# Side-chain changes in a nanobody designed against a Dabb family protein

Target, a Dabb family protein from *Segeticoccus rhizosphaerae*: MTIRHIVLFRLREGVSHDDPRVAEAVAGSAGLRTTVPGGEDWRIGADTSGREVSADFGGVGDFETPAVLRAFLTHPDHVAAADRWTRIAVWTVCDLEIPSR

Starting nanobody, numbered sequentially rather than by an antibody scheme: QVQLVESGGGLVQAGGSLRLSCAASGYTSGIAFIGWYRQAPGKERELVAGIITDDGKTYYADSVKGRFTISRDNAKNTVYLQMNSLKPEDTAVYYCAALDDRDLLGPYWGQGTQVTVSS

Here is the predicted structure of the unmutated complex.
Amino acid sequence: MTIRHIVLFRLREGVSHDDPRVAEAVAGSAGLRTTVPGGEDWRIGADTSGREVSADFGGVGDFETPAVLRAFLTHPDHVAAADRWTRIAVWTVCDLEIPSR
Amino acid sequence: QVQLVESGGGLVQAGGSLRLSCAASGYTSGIAFIGWYRQAPGKERELVAGIITDDGKTYYADSVKGRFTISRDNAKNTVYLQMNSLKPEDTAVYYCAALDDRDLLGPYWGQGTQVTVSS
């Protein structure tokens, strides 16, 4: 079953959007779609709406199976990317089952 | 909470060998990934070697292939890094990293162990 993996990031207090660590975290996550097999659909970007309930950044990707998602999450490049985010943000994850094609 | 205890770092002459170990404890359902990253002064932390525990797949940085070997003792949840033919460029703080299998959130890190390779 295809899994839609969704992540919302909120920057910690004192971390501005101009902090170089933010750019590094975004770039590292964005690069995962080219370095991690099975993660080619992964995308990440900044919030554009600025609503009170908005996160600061969001990522989404469709993974062919739960096993493919697990391989993405455990890949050492993902480990490094998640570490960068942990230092500057908190995040929430939602993994949806969506229809296979 | 997951705790990682590193050992085996030190000072060694170029061409020498060191063996690092990292013992993991405090996990509730197992370790999904365990491995080594290093950070030299003024550089970003980079992958050295790692193991996916599901199938034993290993990863190595290109700079260490053929010289470093990662291995794991599942009974002890300990990972080893055998470092042979050490070069001054291998000088760095080596950190053990692990993912708890239950949550797969960001990694837990050890305190780091210094490896210094003199020419």
């Amino acid at each position: 079953m295809t899994i839609r993996h969704i992540v919302l990031f909120r920057l910690r207090e004192g971390v501005s959007h101009d902090d170089p660590r933010v750019a590094e975290a975004v770039a590292g996550s964005a690069g995962l779609r080219t370095t991690v097999p099975g993660g080619e659909d992964w995308r990440i970007g900044a919030d554009t709406s600025g609503r009170e309930v908005s996160a600061d950044f969001g990522g989404v990707g469709d993974f062919e199976t739960p096993a493919v998602l697990r391989a993405f999450l455990t890949h050492p490049d993902h480990v490094a990317a998640a570490d960068r985010w942990t230092r500057i943000a908190v995040w929430t994850v939602c993994d949806l089952e969506i229809p296979s094609r | 909470q997951v705790q990682l205890v590193e050992s085996g770092g030190g000072l060694v002459q170029a061409g020498g060998s060191l063996r690092l170990s990292c013992a993991a404890s405090g996990y509730t359902s197992g370790i999904a990934f365990i491995g080594w990253y290093r950070q030299a002064p003024g550089k970003e932390r980079e992958l050295v070697a790692g193991i996916i525990t599901d199938d034993g797949k290993t990863y190595y940085a290109d700079s260490v292939k053929g010289r470093f070997t990662i291995s794991r003792d599942n009974a002890k949840n300990t990972v080893y890094l055998q470092m042979n033919s050490l070069k001054p460029e291998d000088t760095a703080v080596y950190y053990c990293a692990a993912l708890d299998d239950r949550d797969l959130l960001g990694p837990y890190w050890g305190q780091g162990t210094q490896v210094t390779v003199s020419s």

Every structure and binding effect described here was predicted by computation, not measured.

## Asp54Asn, Tyr59Trp and Leu104Phe

These changes reduced predicted binding relative to the starting design, which remained the current lead. In CDR2, neutral Asn54 lost aspartate's salt bridge to the target's Arg70, while Trp59 still lay against target His75 and Pro76. In CDR3, Phe104 added Arg70 to leucine's target contacts, Leu73 and Thr74. The extra bulk brought no net benefit.

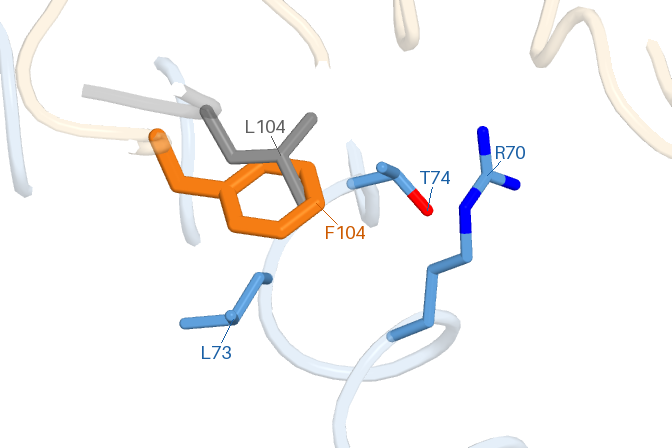
Leu104Phe beside target Arg70, Leu73 and Thr74, with the old side chain gray, the new one orange and target residues blue. In every panel, a dashed line is a polar contact in that particular model; some don't hold up in repeat predictions, and the text doesn't count them.

## Leu99Thr and Pro107His

Predicted binding was essentially unchanged by this CDR3 pair, which was not retained. The smaller Thr99 only grazed target Thr74, where leucine had packed, and His107 exchanged proline's contacts with target Val79 and Asp83 for Ala82. A new salt bridge from framework Arg45 to target Asp83 may have compensated.

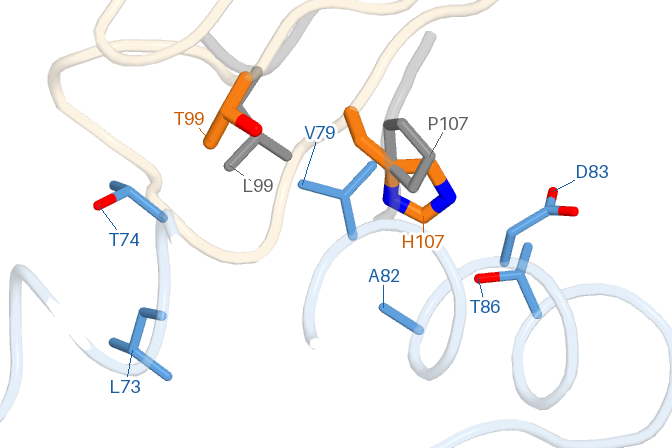
Pro107His and Leu99Thr near target Thr74, Val79, Ala82 and Asp83.

## Asp101Ser and Gly106Asp

This CDR3 variant was computed to be strongly unfavorable, and no reliable complex emerged. Serine could not reproduce Asp101's salt bridge to target Arg70, and Asp106 introduced charge where glycine had skimmed target Ala82, Thr86 and Trp91. Either could have contributed.

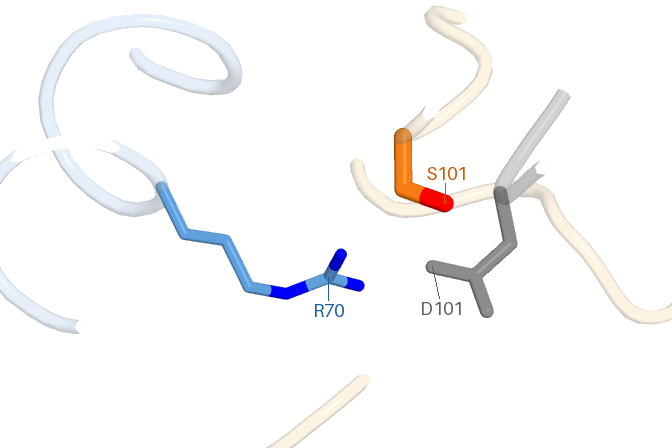
Asp101Ser near target Arg70, superimposed on the earlier design's pose.

## Tyr59Ile and Asp101Tyr

Predicted binding again fell sharply, leaving the nanobody's placement uncertain. Ile59 removed the ring that had covered target His75 and Pro76, while Tyr101 substituted a bulky neutral group for the partner of target Arg70. Their separate effects could not be resolved.

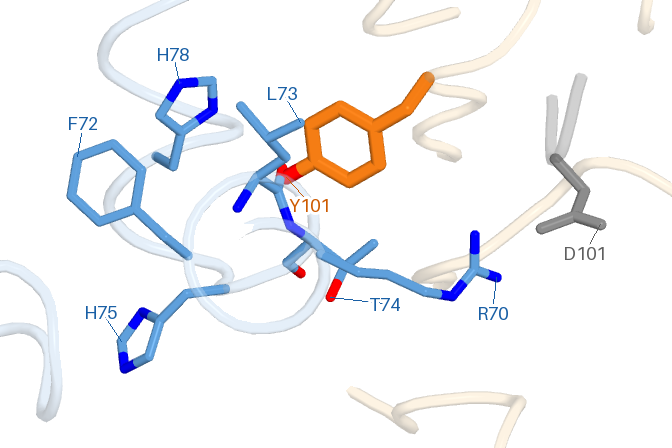
Asp101Tyr superimposed on the earlier design's pose, near target Arg70, Leu73 and Thr74.

## Asp54Glu, Leu99Met and Leu105Tyr

Together these changes were computed to be unfavorable. Glu54 preserved the salt bridge to target Arg70 but not the packing, and Met99 contacted target Val79 instead of Thr74. In CDR3, Tyr105 rested on target Trp91, which leucine had scarcely reached, but this apparently did not offset the losses.

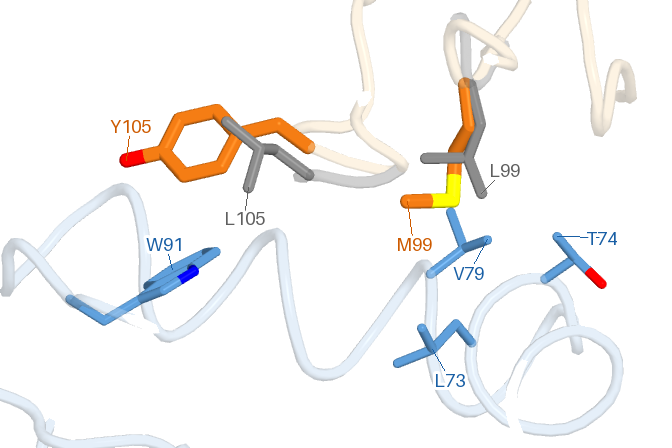
Leu99Met and Leu105Tyr with target Leu73, Thr74, Val79 and Trp91.

## Asp101Gly and Gly106Tyr

Predicted binding improved, and this variant became the current lead. Gly101 gave up the salt bridge to target Arg70, showing that it was dispensable here, while Tyr106 packed on target Thr86, which glycine had only brushed. The binder's Leu105 reached target Val93 and its Arg45 paired with target Asp83. These gains plausibly outweighed the lost charge pair.

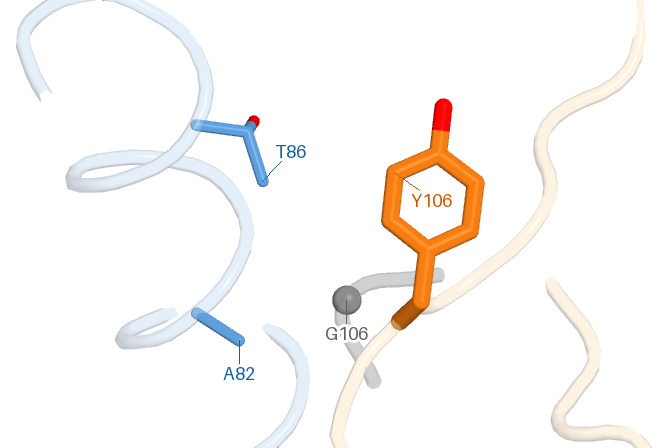
Gly106Tyr beside target Ala82 and Thr86.

## Gly101Glu and Arg102Glu

The two glutamates further improved predicted binding and were carried forward. Glu101 restored a salt bridge to target Arg70, the likeliest source of the gain. Binder position 102 made no persistent target contact before or after, although reversing its charge may have made CDR3 more complementary to that arginine.

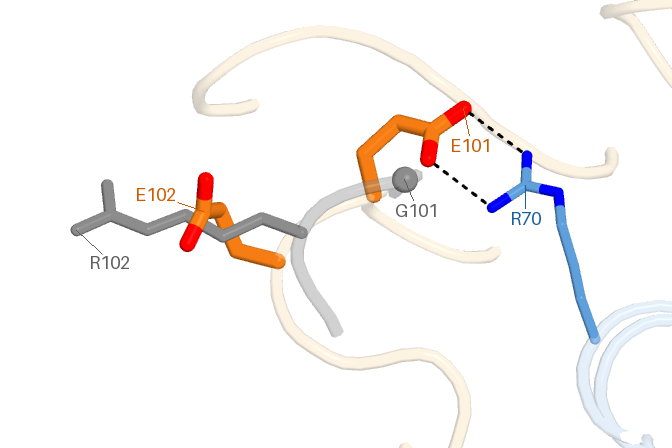
Gly101Glu and Arg102Glu with target Arg70.

## Asp54Ile and Tyr106Lys

Against the new lead, predicted binding was reduced. Ile54 lost the salt bridge to target Arg70 and hardly touched it, while the flexible Lys106 found no stable partner where tyrosine had rested on target Thr86. Two interactions were thus removed without replacement.

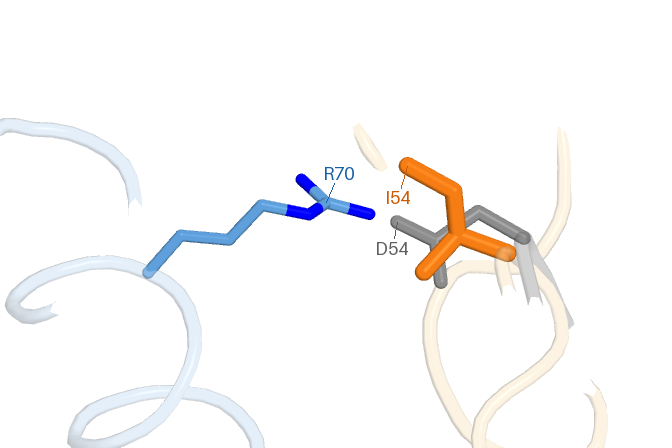
Asp54Ile next to target Arg70.

## Tyr59His and Pro107Val

A large reduction in predicted binding followed these changes. The smaller His59 ring kept target Pro76 but lost His75, and Val107 kept target Val79 and Asp83 but lost Ala82. The binder's Arg45, Leu104 and Leu105 also shed contacts, suggesting a wider disturbance of the fit.

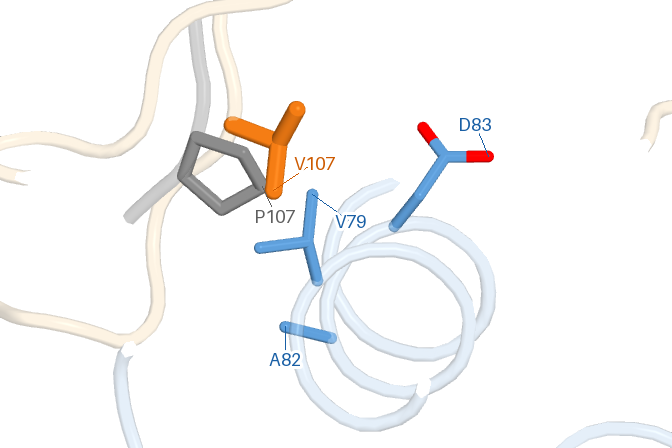
Pro107Val against target Val79, Ala82 and Asp83.

## Leu99Ile and Glu101Arg

This pair was computed to be highly unfavorable. Arg101 put a positive charge beside target Arg70, probably turning attraction into repulsion. Ile99, which branches closer to the backbone than leucine, retained target Val79 but lost Thr74, and may have added to the penalty.

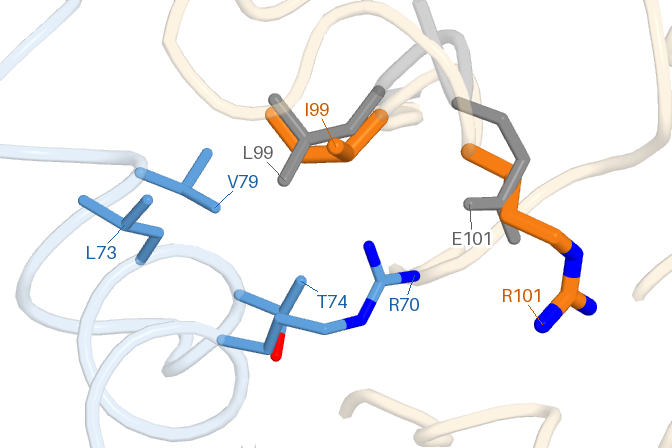
Leu99Ile and Glu101Arg near target Arg70, Thr74 and Val79.

## Tyr59Phe, Leu104Tyr and Leu105Gln

Predicted binding stayed about level, so the current lead stood. Phe59 maintained contact with target His75 and Pro76, suggesting that the ring mattered more than the hydroxyl. Tyr104 kept leucine's packing and hydrogen-bonded to target Arg70. Gln105 still touched target Trp91 but traded Val93 for a hydrogen bond to His78. Lost contacts at framework Arg45 and Trp109 may have balanced these additions.

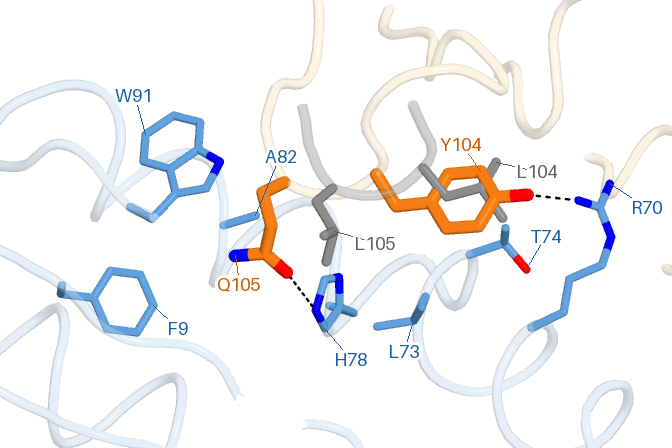
Leu105Gln and Leu104Tyr among target Arg70, Leu73, Thr74, His78 and Trp91.

## Ala32Asn, Phe33Val and Leu104Glu

These changes greatly reduced predicted binding. In CDR1, position 32 remained peripheral, but Val33 lost phenylalanine's packing on target Pro76 and Val79. Glu104 formed a salt bridge to target Arg70 while losing Leu73, and the binder's Asp54 and Glu44 lost their own salt bridges. The new charge pair appeared a poor exchange for these contacts.

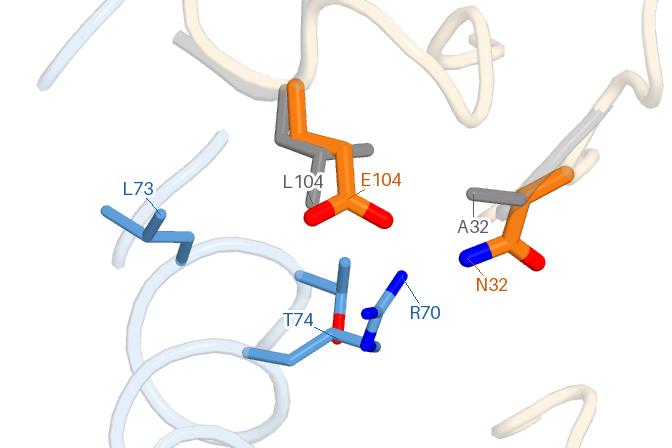
Leu104Glu and Ala32Asn near target Arg70, Leu73 and Thr74.

## Leu99Tyr and Leu105Trp

The double aromatic variant was computed to be very unfavorable and yielded no dependable binding geometry. Leu99 had packed on target Thr74 and Val79, and Leu105 on target Trp91 and Val93. Crowding was conceivable, but this variant could not locate the problem.

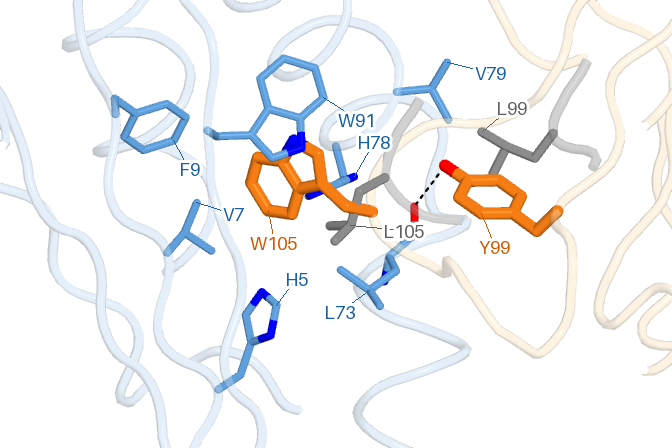
Leu105Trp and Leu99Tyr with target residues including Leu73, His78, Val79 and Trp91.

## Ala32Thr, Leu104Asn and Tyr106Gln

Predicted binding dropped steeply here too, with no trustworthy model of the complex. Ala32 had made only marginal contact. Polar amides, however, replaced the leucine on target Leu73 and Thr74 and the tyrosine on target Thr86, so weakened packing was a plausible cause.

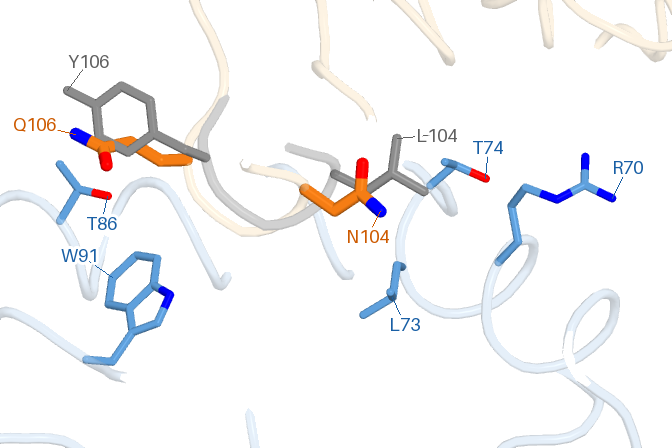
Leu104Asn and Tyr106Gln near target Leu73, Thr74 and Thr86.

## Asp54Ile, Leu105Trp and Tyr106Arg

This combination was computed to be favorable and became the current lead. Whereas Leu105 had touched target Trp91 and Val93, Trp105 entered a largely hydrophobic pocket lined by target Val7, Phe9, Trp42, Leu73, His78, Ala82, Trp85 and Trp91, and hydrogen-bonded to His5. Such a site suits an indole, which combines a broad nonpolar face with a hydrogen-bond donor.

Arg106 packed on target Trp91 rather than Thr86, despite lying near the like-charged target Arg12. Ile54 packed against target Arg70 in place of the salt bridge, and the binder's Asp103 gained a hydrogen bond to target Trp91. Pocket filling was the likeliest benefit, although no variant isolated it. Tryptophan's earlier poor showing alongside Tyr99 suggested that it depended on the surrounding residues.

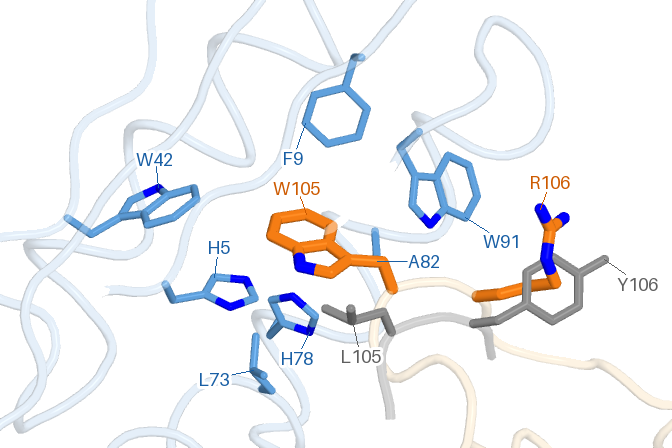
Leu105Trp and Tyr106Arg with target His5, Phe9, Trp42, Leu73, His78, Ala82 and Trp91.

## Leu99Ile and Leu104Val

Although chemically conservative, these changes markedly reduced predicted binding. Both residues kept the leucines' target partners, and Val104 added Arg70, so their own contacts did not explain the result. Branching near the backbone may have shifted CDR3, since the binder's Glu101 lost its salt bridge to target Arg70 and its Asp103 lost the hydrogen bond to target Trp91.

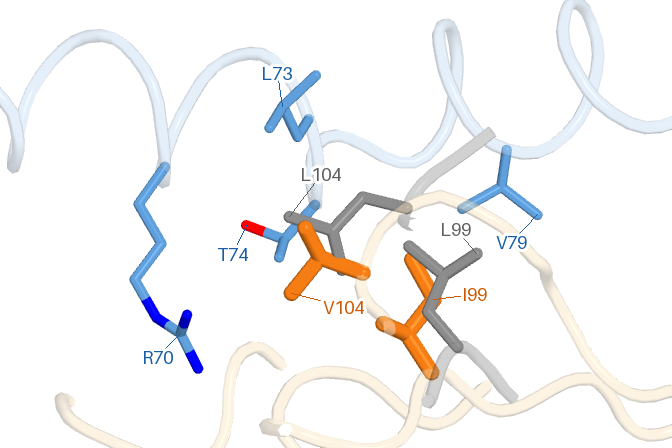
Leu104Val and Leu99Ile against target Arg70, Leu73, Thr74 and Val79.

## Arg106Lys and Pro107Gly

Predicted binding was reduced by this pair. Lys106 still packed on target Trp91 and no longer lay near Arg12, but Gly107 lost proline's contacts with target Val79, Ala82 and Asp83. That loss, perhaps with greater loop flexibility, offered the more likely explanation.

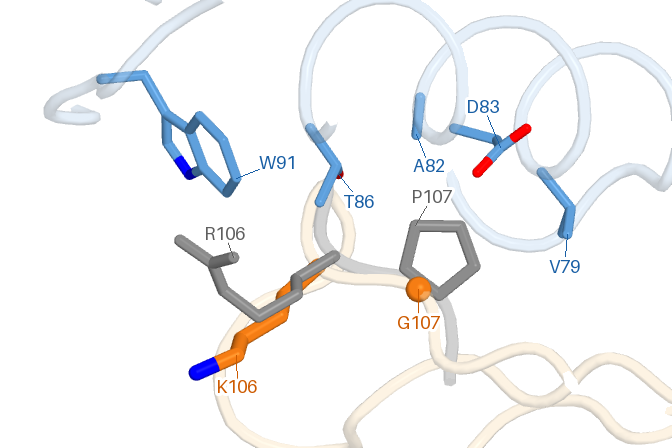
Pro107Gly and Arg106Lys near target Val79, Ala82, Asp83, Thr86 and Trp91.

## The resulting design and the target's preferences

The best design overall carried Asp54Ile, Asp101Glu, Arg102Glu, Leu105Trp and Gly106Arg relative to the start. Its predicted binding was greatly improved, and its interface was modelled with confidence.

Final sequence: QVQLVESGGGLVQAGGSLRLSCAASGYTSGIAFIGWYRQAPGKERELVAGIITIDGKTYYADSVKGRFTISRDNAKNTVYLQMNSLKPEDTAVYYCAALDEEDLWRPYWGQGTQVTVSS

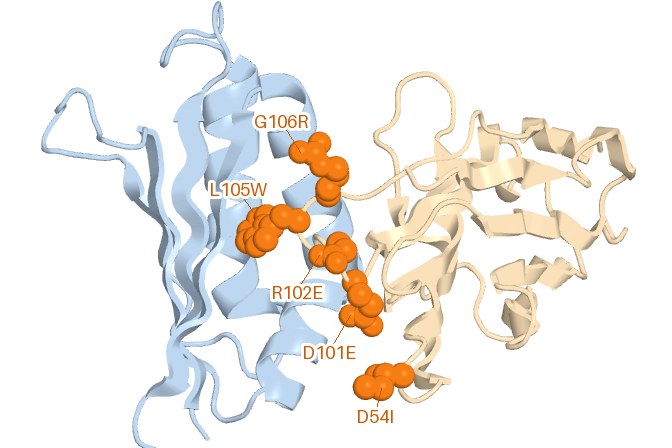
The final complex, with the target pale blue, the nanobody pale orange and side chains that differ from the start shown as orange spheres.

The predictions favored a binder that covered the target's helical surface from Arg70 to Arg84 and reached into the pocket beside it. On that surface, binder Phe33, Tyr37, Leu47 and a tyrosine or phenylalanine at 59 surrounded target Pro76, while binder Ile52, Leu99 and Leu104 covered target Thr74. Pro107 packed on target Val79, Ala82 and Asp83, and framework Glu44 and Trp109 supplied polar links to target Arg84 and Asp83. The pocket was best filled by tryptophan at binder position 105, with Arg106 and Asp103 against target Trp91. Target Arg70 was well served by glutamate at binder position 101, and in the final design isoleucine at 54 could replace a second acid.

Because changes always came in groups, the cautions remained inferences. The predictions argued against positive charge at binder position 101, isoleucine or tyrosine at 99, valine, asparagine or glutamate at 104, valine or glycine at 107, and removal of the aromatic rings at 33 and 59.